# Nanobody mutations at the surface of a DUF7660 protein

The target, a DUF7660 domain-containing protein from Pseudomonadota: MNLEEKAEAISTREDLASFVDELKNDLIQNPGDWENPDLERFLDAISAWTFSMENLYKNLGRETPVQPSWKAFAEILLAAKVYE

The starting nanobody: DVQLVESGGGLVQPGGSLRLSCAASGFTARLGSMGWFRQAPGKEREFIGAIDKIIRETYYAISERGRFTISRDNSKNTLYLQMNSLRPEDTAVYYCAARRATPDHSLDPDSMDYWGQGTLVTVSS

The predicted pose of the binder on its target:
Amino acid sequence: MNLEEKAEAISTREDLASFVDELKNDLIQNPGDWENPDLERFLDAISAWTFSMENLYKNLGRETPVQPSWKAFAEILLAAKVYE
Amino acid sequence: DVQLVESGGGLVQPGGSLRLSCAASGFTARLGSMGWFRQAPGKEREFIGAIDKIIRETYYAISERGRFTISRDNSKNTLYLQMNSLRPEDTAVYYCAARRATPDHSLDPDSMDYWGQGTLVTVSS
Repeated sequence: MNLEEKAEAISTREDLASFVDELKNDLIQNPGDWENPDLERFLDAISAWTFSMENLYKNLGRETPVQPSWKAFAEILLAAKVYE
Repeated sequence: DVQLVESGGGLVQPGGSLRLSCAASGFTARLGSMGWFRQAPGKEREFIGAIDKIIRETYYAISERGRFTISRDNSKNTLYLQMNSLRPEDTAVYYCAARRATPDHSLDPDSMDYWGQGTLVTVSS
């Protein structure tokens, strides 16, 4: 399963921990795939995505989720890999 | 660089169905969204629908009324458009498009970073 499919399947805290380990391994093995491969850029992208994600849901005709979840956090991390 | 190649177009009778494919190749790792557009002769490109790669949600133009379904096979890096109950007014060149993740998350044609060459769908008796 790719990272997107793994993030979709997250339901438990343990699933999130496993996903983060796989995200780390993806950085090690495929650093060129990452827009934000260093800590400062990655943290900046997390913040920027979390502020801007309302635009995504609005463009999809959906409400921005209001409840935190392990899956939502994984989606933020996955977005931060590629977010410009 | 990203290349998008559409296939599956052709001639179909009214009421028929077609499934279009869009094969993505090259540096696809940073894509945020992929979608389908179409252009009938003499008209502007029209948004059909899109899927967001991060949250894995799909969105469709309201005018399609559920006749079209977008799906994706990540293992093949392929986007599909299933078109059912086709009508003569669906005759157009169908385009696959993709964009990188940016703050506006726009689905307008002008915001797409990559386009395929298109595949012709003709709905006629």

The target site includes hydrophobic helix residues such as Trp49, Leu56 and Ala79, acidic groups at Glu8, Glu35 and Glu84, and a stretch from Asn59 to Arg62. Numbering is sequential along each chain and follows no antibody scheme. All structures here are computed, so every effect on binding is a prediction rather than a measurement. Each mutant is made from the running best, initially the starting nanobody.

1. What happens on changing arginine 30 to tryptophan in CDR1? The mutant scores below the start and is dropped. Arginine forms a salt bridge with target Glu35 and hydrogen bonds to the target backbone at Gly32, Asp33 and Trp34. With tryptophan there is no reliable binding pose, plausibly because a neutral ring cannot replace that polar network.

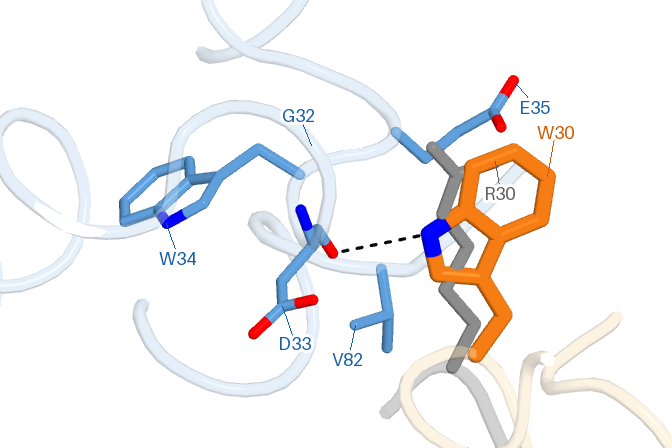
Arginine 30 (gray) to tryptophan (orange), with target Gly32, Asp33, Trp34, Glu35 and Val82 in blue. Throughout, dashed lines are the polar contacts of just the one model drawn; a bond that most other predictions lack is treated as absent in the text.

2. How does threonine 102 to lysine in CDR3 fare? The modelled interface improves, and this becomes the running best. Threonine only grazes target Tyr83 and Glu84, whereas lysine rests against Glu84, where its length and positive charge probably help. Elsewhere, binder Arg56 gains a salt bridge to target Glu8, while binder Asp104 loses a backbone hydrogen bond.

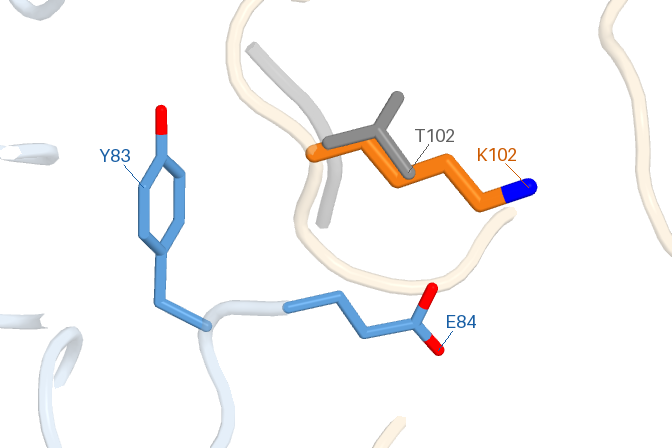
Threonine 102 to lysine, beside target Tyr83 and Glu84.

3. What follows from pairing isoleucine 54 to tyrosine with arginine 56 to methionine in CDR2? Predicted affinity decreases sharply, and neither is kept. Isoleucine sits against target Trp49, Glu75, Leu78 and Ala79, and arginine pairs with target Glu8. The mutant cannot be placed with confidence. Crowding by tyrosine, the lost charge or both could be responsible.

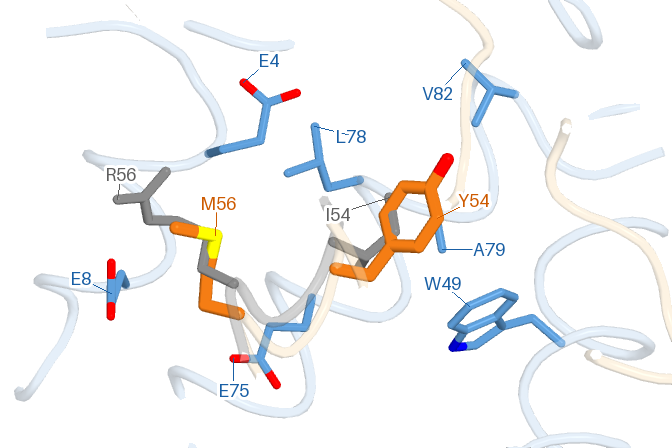
Isoleucine 54 to tyrosine and arginine 56 to methionine, near target Glu8, Trp49, Leu78 and Ala79.

4. Does shortening glutamate 57 to aspartate in CDR2 matter? The modelled interface deteriorates, so glutamate stays. Aspartate preserves the salt bridge to target Arg62 but loses contact with target Leu60, suggesting that reach matters as well as charge.

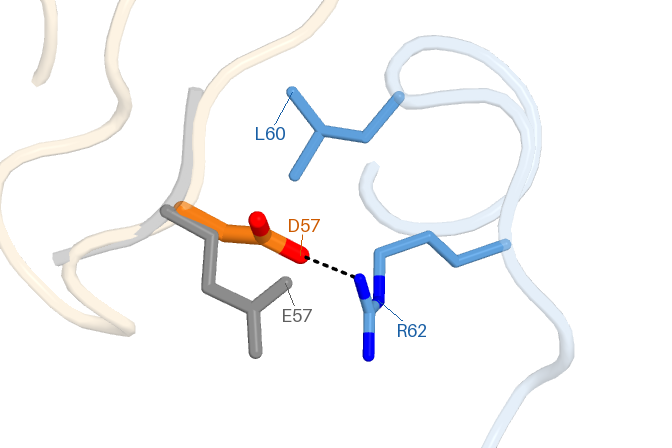
Glutamate 57 to aspartate, with target Leu60 and Arg62.

5. What does isoleucine 55 to lysine do in CDR2? The mutant scores far below the running best and is discarded. Isoleucine lies against target Leu56, Tyr57 and Glu75, while lysine leaves the pose uncertain. Burying a charge among largely hydrophobic neighbours probably costs more than the nearby acid repays.

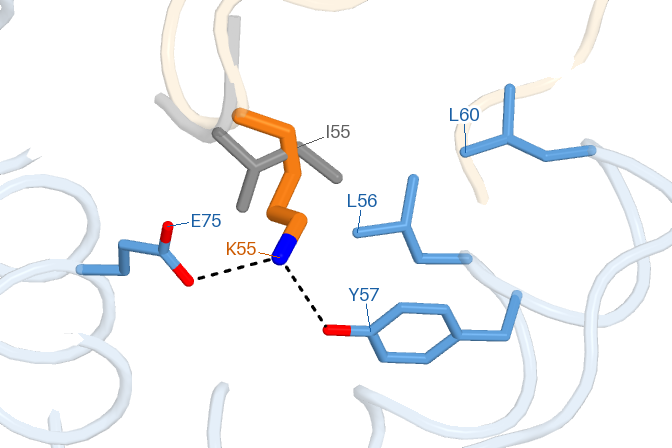
Isoleucine 55 to lysine, among target Leu56, Tyr57, Leu60 and Glu75.

6. How do lysine 53 to leucine in CDR2 and proline 103 to glycine in CDR3 fare together? Predicted affinity increases, and both are carried forward. Either residue at 53 merely brushes target Glu4. Proline contacts target Tyr83 and makes a backbone hydrogen bond to target Asn55; glycine bonds to Tyr83 instead, and binder Asp104 regains its backbone bond to target Asn59. A more flexible loop may settle better, but neither mutation can be credited alone.

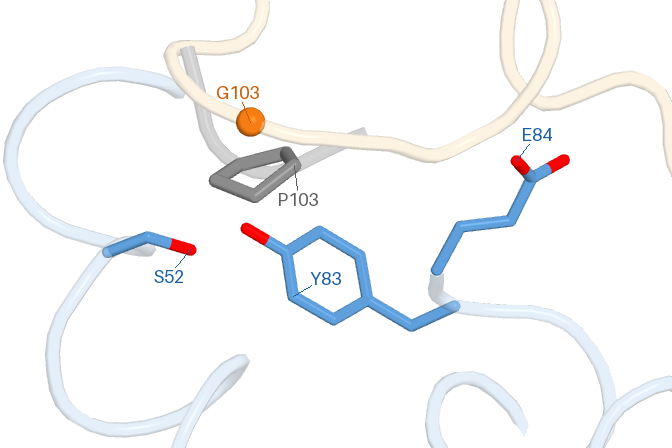
Proline 103 to glycine, with target Ser52, Tyr83 and Glu84.

7. What comes of enlarging alanine 101 to leucine in CDR3? The modelled interface deteriorates, and alanine is retained. Both touch target Tyr83 and bond backbone to backbone with target Glu84. Leucine also reaches target Trp49, Ala79 and Val82, but binder Tyr59, His105 and Leu107 each lose contact with part of the site. The extra bulk may disturb the surrounding fit.

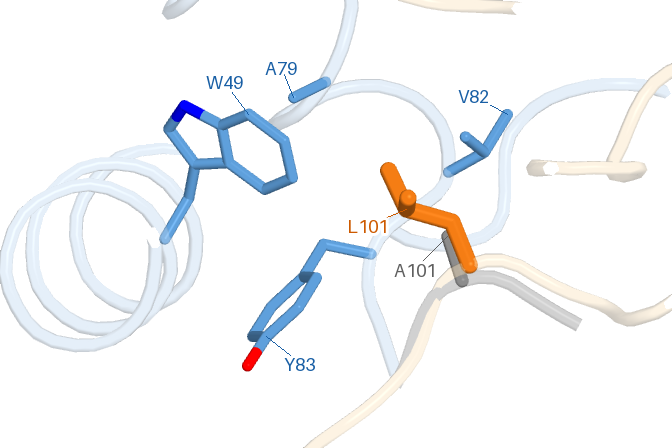
Alanine 101 to leucine, facing target Trp49, Ala79, Val82 and Tyr83.

8. Where does arginine 56 to glycine, combined with lysine 102 to threonine, rank? It scores below the running best and is set aside. Glycine gives up arginine's contacts with target Glu4 and Glu8, while threonine still meets target Glu84. Both mutations remove positive charge near acids, a plausible cost whose shares cannot be separated here.

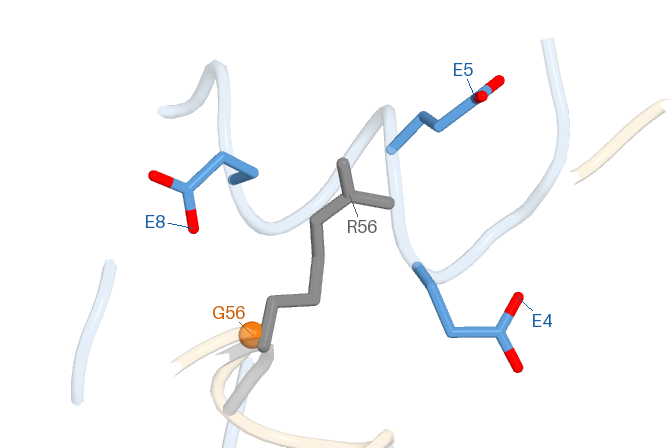
Arginine 56 to glycine, near target Glu4, Glu5 and Glu8.

9. What is the effect of arginine 30 to serine? Predicted affinity decreases, so arginine remains. Serine hardly reaches target Glu35 and Val82, and both the salt bridge and the hydrogen bonds to the target backbone disappear. Taken with the tryptophan mutant, this suggests that the site favors arginine's long, charged side chain.

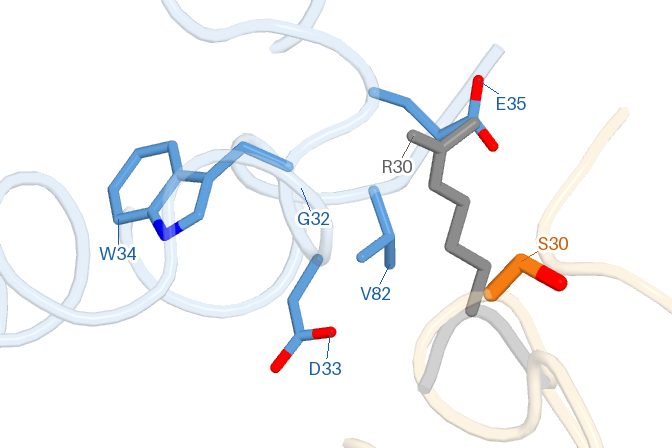
Arginine 30 to serine, with target Gly32 through Glu35 and Val82.

10. How does the design respond to tyrosine 59 to arginine in CDR2? The modelled interface improves, giving a new running best. Arginine keeps tyrosine's contacts with target Leu60 and Gly61 and adds a hydrogen bond to the backbone of target Asn59. Binder Asp52 also gains contact with target Leu60, so the benefit may come from local repacking as much as from the bond.

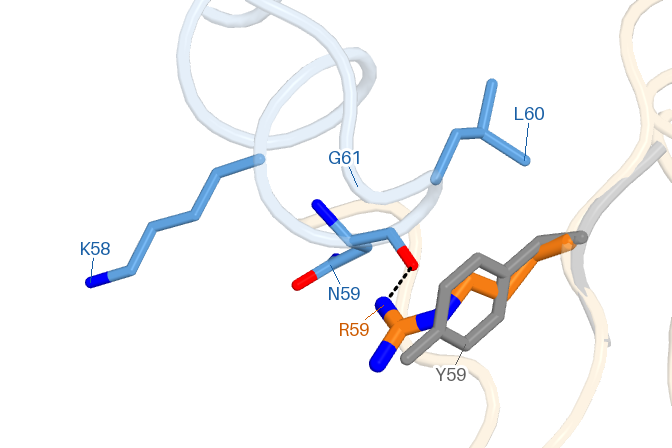
Tyrosine 59 to arginine, alongside target Lys58, Asn59, Leu60 and Gly61.

11. What about isoleucine 55 to glutamine? Predicted affinity decreases steeply, and the mutation is rejected. Isoleucine nestles against target Leu56, Tyr57, Leu60 and Glu75, but no dependable pose emerges with glutamine. Since this neutral residue fares badly as lysine does, the likely problem is polarity in a hydrophobic setting.

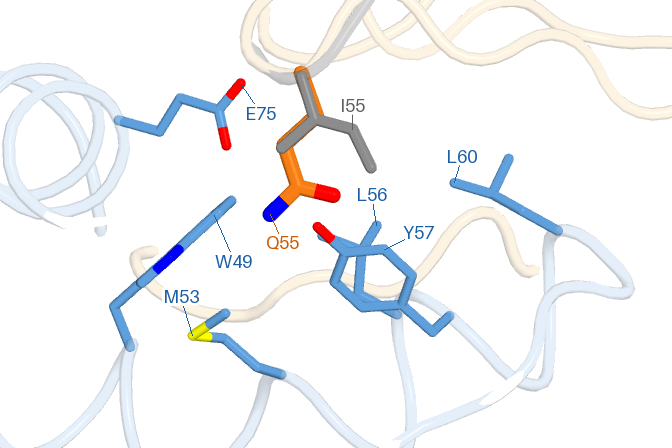
Isoleucine 55 to glutamine, laid onto the earlier design's pose near target Leu56, Tyr57, Leu60 and Glu75.

12. Does trimming arginine 100 to alanine in CDR3 make a difference? The mutant scores about level with the running best, which stands. The salt bridge to target Glu84 is lost, and alanine scarcely touches that residue. The bridge apparently adds little, as can happen when water competes for the charges.

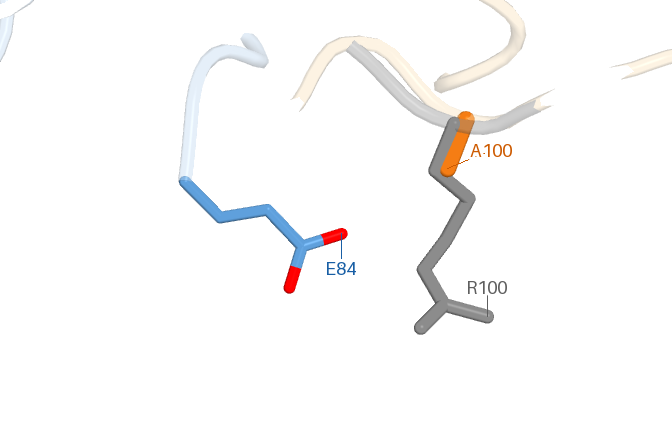
Arginine 100 to alanine, beside target Glu84.

13. What results from threonine 58 to valine in CDR2? Predicted affinity is essentially unchanged, and threonine stays. Both residues hydrogen bond to target Arg62 through their backbone, which probably explains why exchanging a hydroxyl for a methyl matters so little.

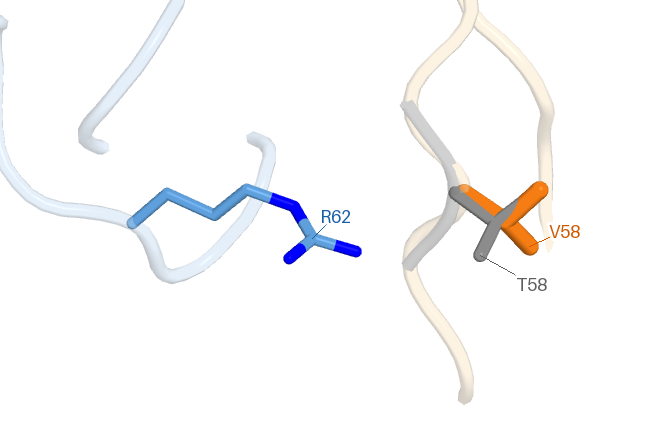
Threonine 58 to valine, next to target Arg62.

14. How does leucine 53 to serine compare? It scores below the running best, so leucine is kept. Each makes only glancing contact with target Glu4, which does not explain the result. Binder Ile55, Arg59 and Ala101 lose some contacts, hinting at an indirect effect on the fit.

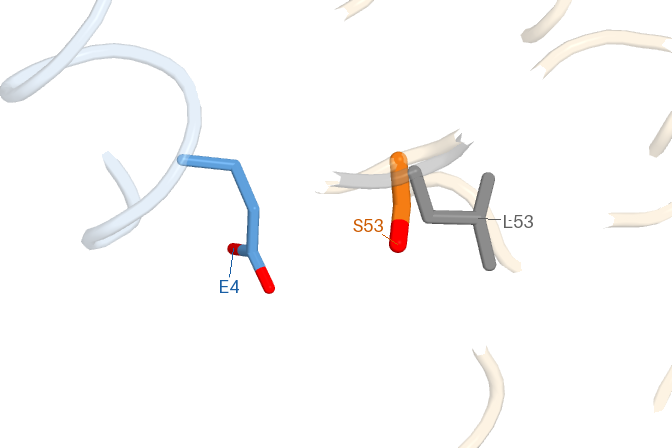
Leucine 53 to serine, near target Glu4.

15. What happens with arginine 59 to valine? Predicted affinity holds about steady, and arginine remains. Valine keeps contact with target Leu60 but loses target Gly61 and the hydrogen bond to target Asn59. That bond therefore seems dispensable, and is unlikely to be the whole reason arginine scores above tyrosine.

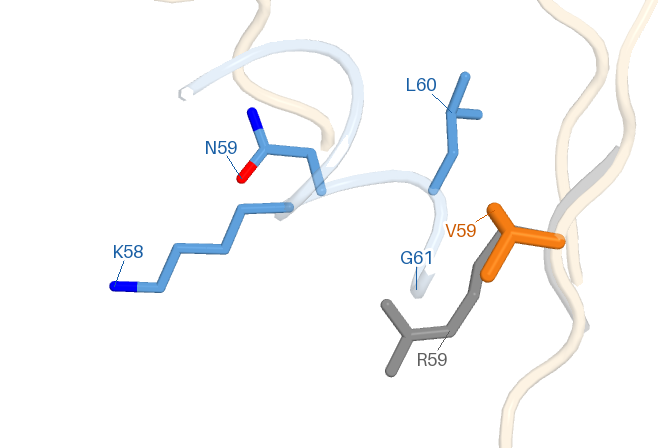
Arginine 59 to valine, alongside target Lys58, Asn59, Leu60 and Gly61.

16. What does histidine 105 to tyrosine do in CDR3? The modelled interface deteriorates greatly, and histidine stays. Tyrosine retains contacts with target Trp49, Asn55, Leu56 and Tyr83 but loses histidine's packing and hydrogen bond with target Ser52. Binder Leu107 also parts from target Asn59. The larger ring probably fits this space poorly.

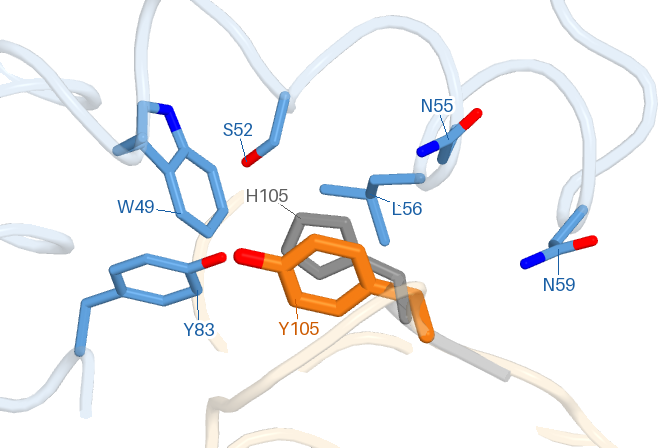
Histidine 105 to tyrosine, among target Trp49, Ser52, Asn55, Leu56, Asn59 and Tyr83.

17. How do glutamate 57 to tyrosine in CDR2 and aspartate 104 to serine in CDR3 perform together? Predicted affinity decreases, and neither is adopted. Tyrosine lies against target Tyr57 and Arg62 but cannot form glutamate's salt bridge. Serine keeps the backbone hydrogen bond to target Asn59 and adds one to target Asn55. The lost bridge is a plausible cause, though the pairing leaves this unproven.

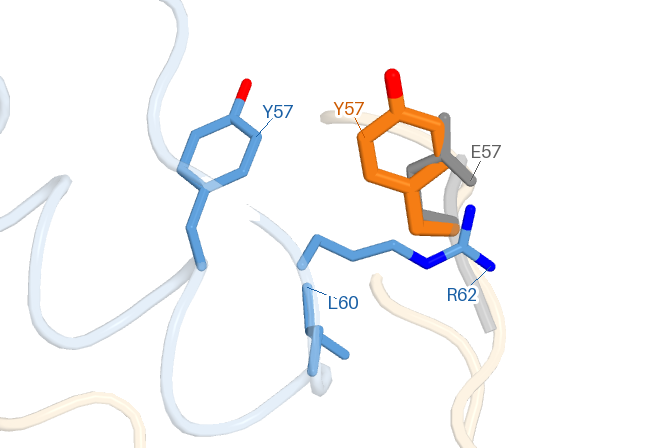
Glutamate 57 to tyrosine, with target Tyr57, Leu60 and Arg62.

18. Where does arginine 100 to asparagine land? It scores about the same as the running best, which is retained. Asparagine makes no lasting contact with the target, so, like alanine, it suggests that the salt bridge to target Glu84 is optional.

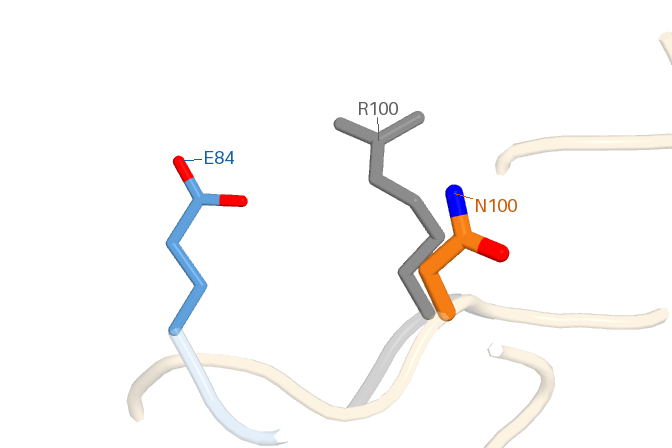
Arginine 100 to asparagine, beside target Glu84.

The best design overall scores far above the start. It carries lysine 53 to leucine, tyrosine 59 to arginine, threonine 102 to lysine and proline 103 to glycine, and its interface is predicted with confidence.

Its sequence: DVQLVESGGGLVQPGGSLRLSCAASGFTARLGSMGWFRQAPGKEREFIGAIDLIIRETRYAISERGRFTISRDNSKNTLYLQMNSLRPEDTAVYYCAARRAKGDHSLDPDSMDYWGQGTLVTVSS

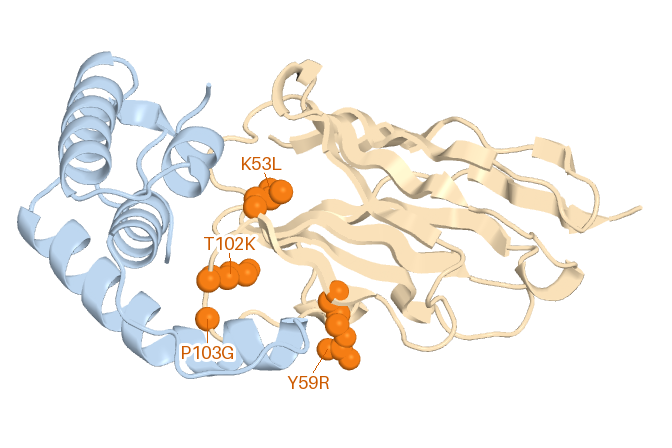
The final complex, with the target pale blue, the binder pale orange and side chains that differ from the start as orange spheres.

The predictions favor a binder that meets the target's hydrophobic helix faces with Ile55, and probably Ile54, with compact Ala101 nearby and His105 bonding to target Ser52. They also favor particular charges: binder Arg30 at target Glu35 and the adjoining backbone, binder Glu57 at target Arg62, and binder Lys102 beside target Glu84. Binder Leu53 and Gly103 are favored as a pair. There is more freedom at binder position 58 (threonine or valine), 59 (arginine or valine) and 100 (arginine, alanine or asparagine).

The models argue most strongly against polar or charged side chains at binder position 55, tyrosine at 105, and tyrosine at 54 combined with methionine at 56. They also disfavor replacing binder Arg30, shortening the acid at 57, enlarging 101 to leucine or placing serine at 53.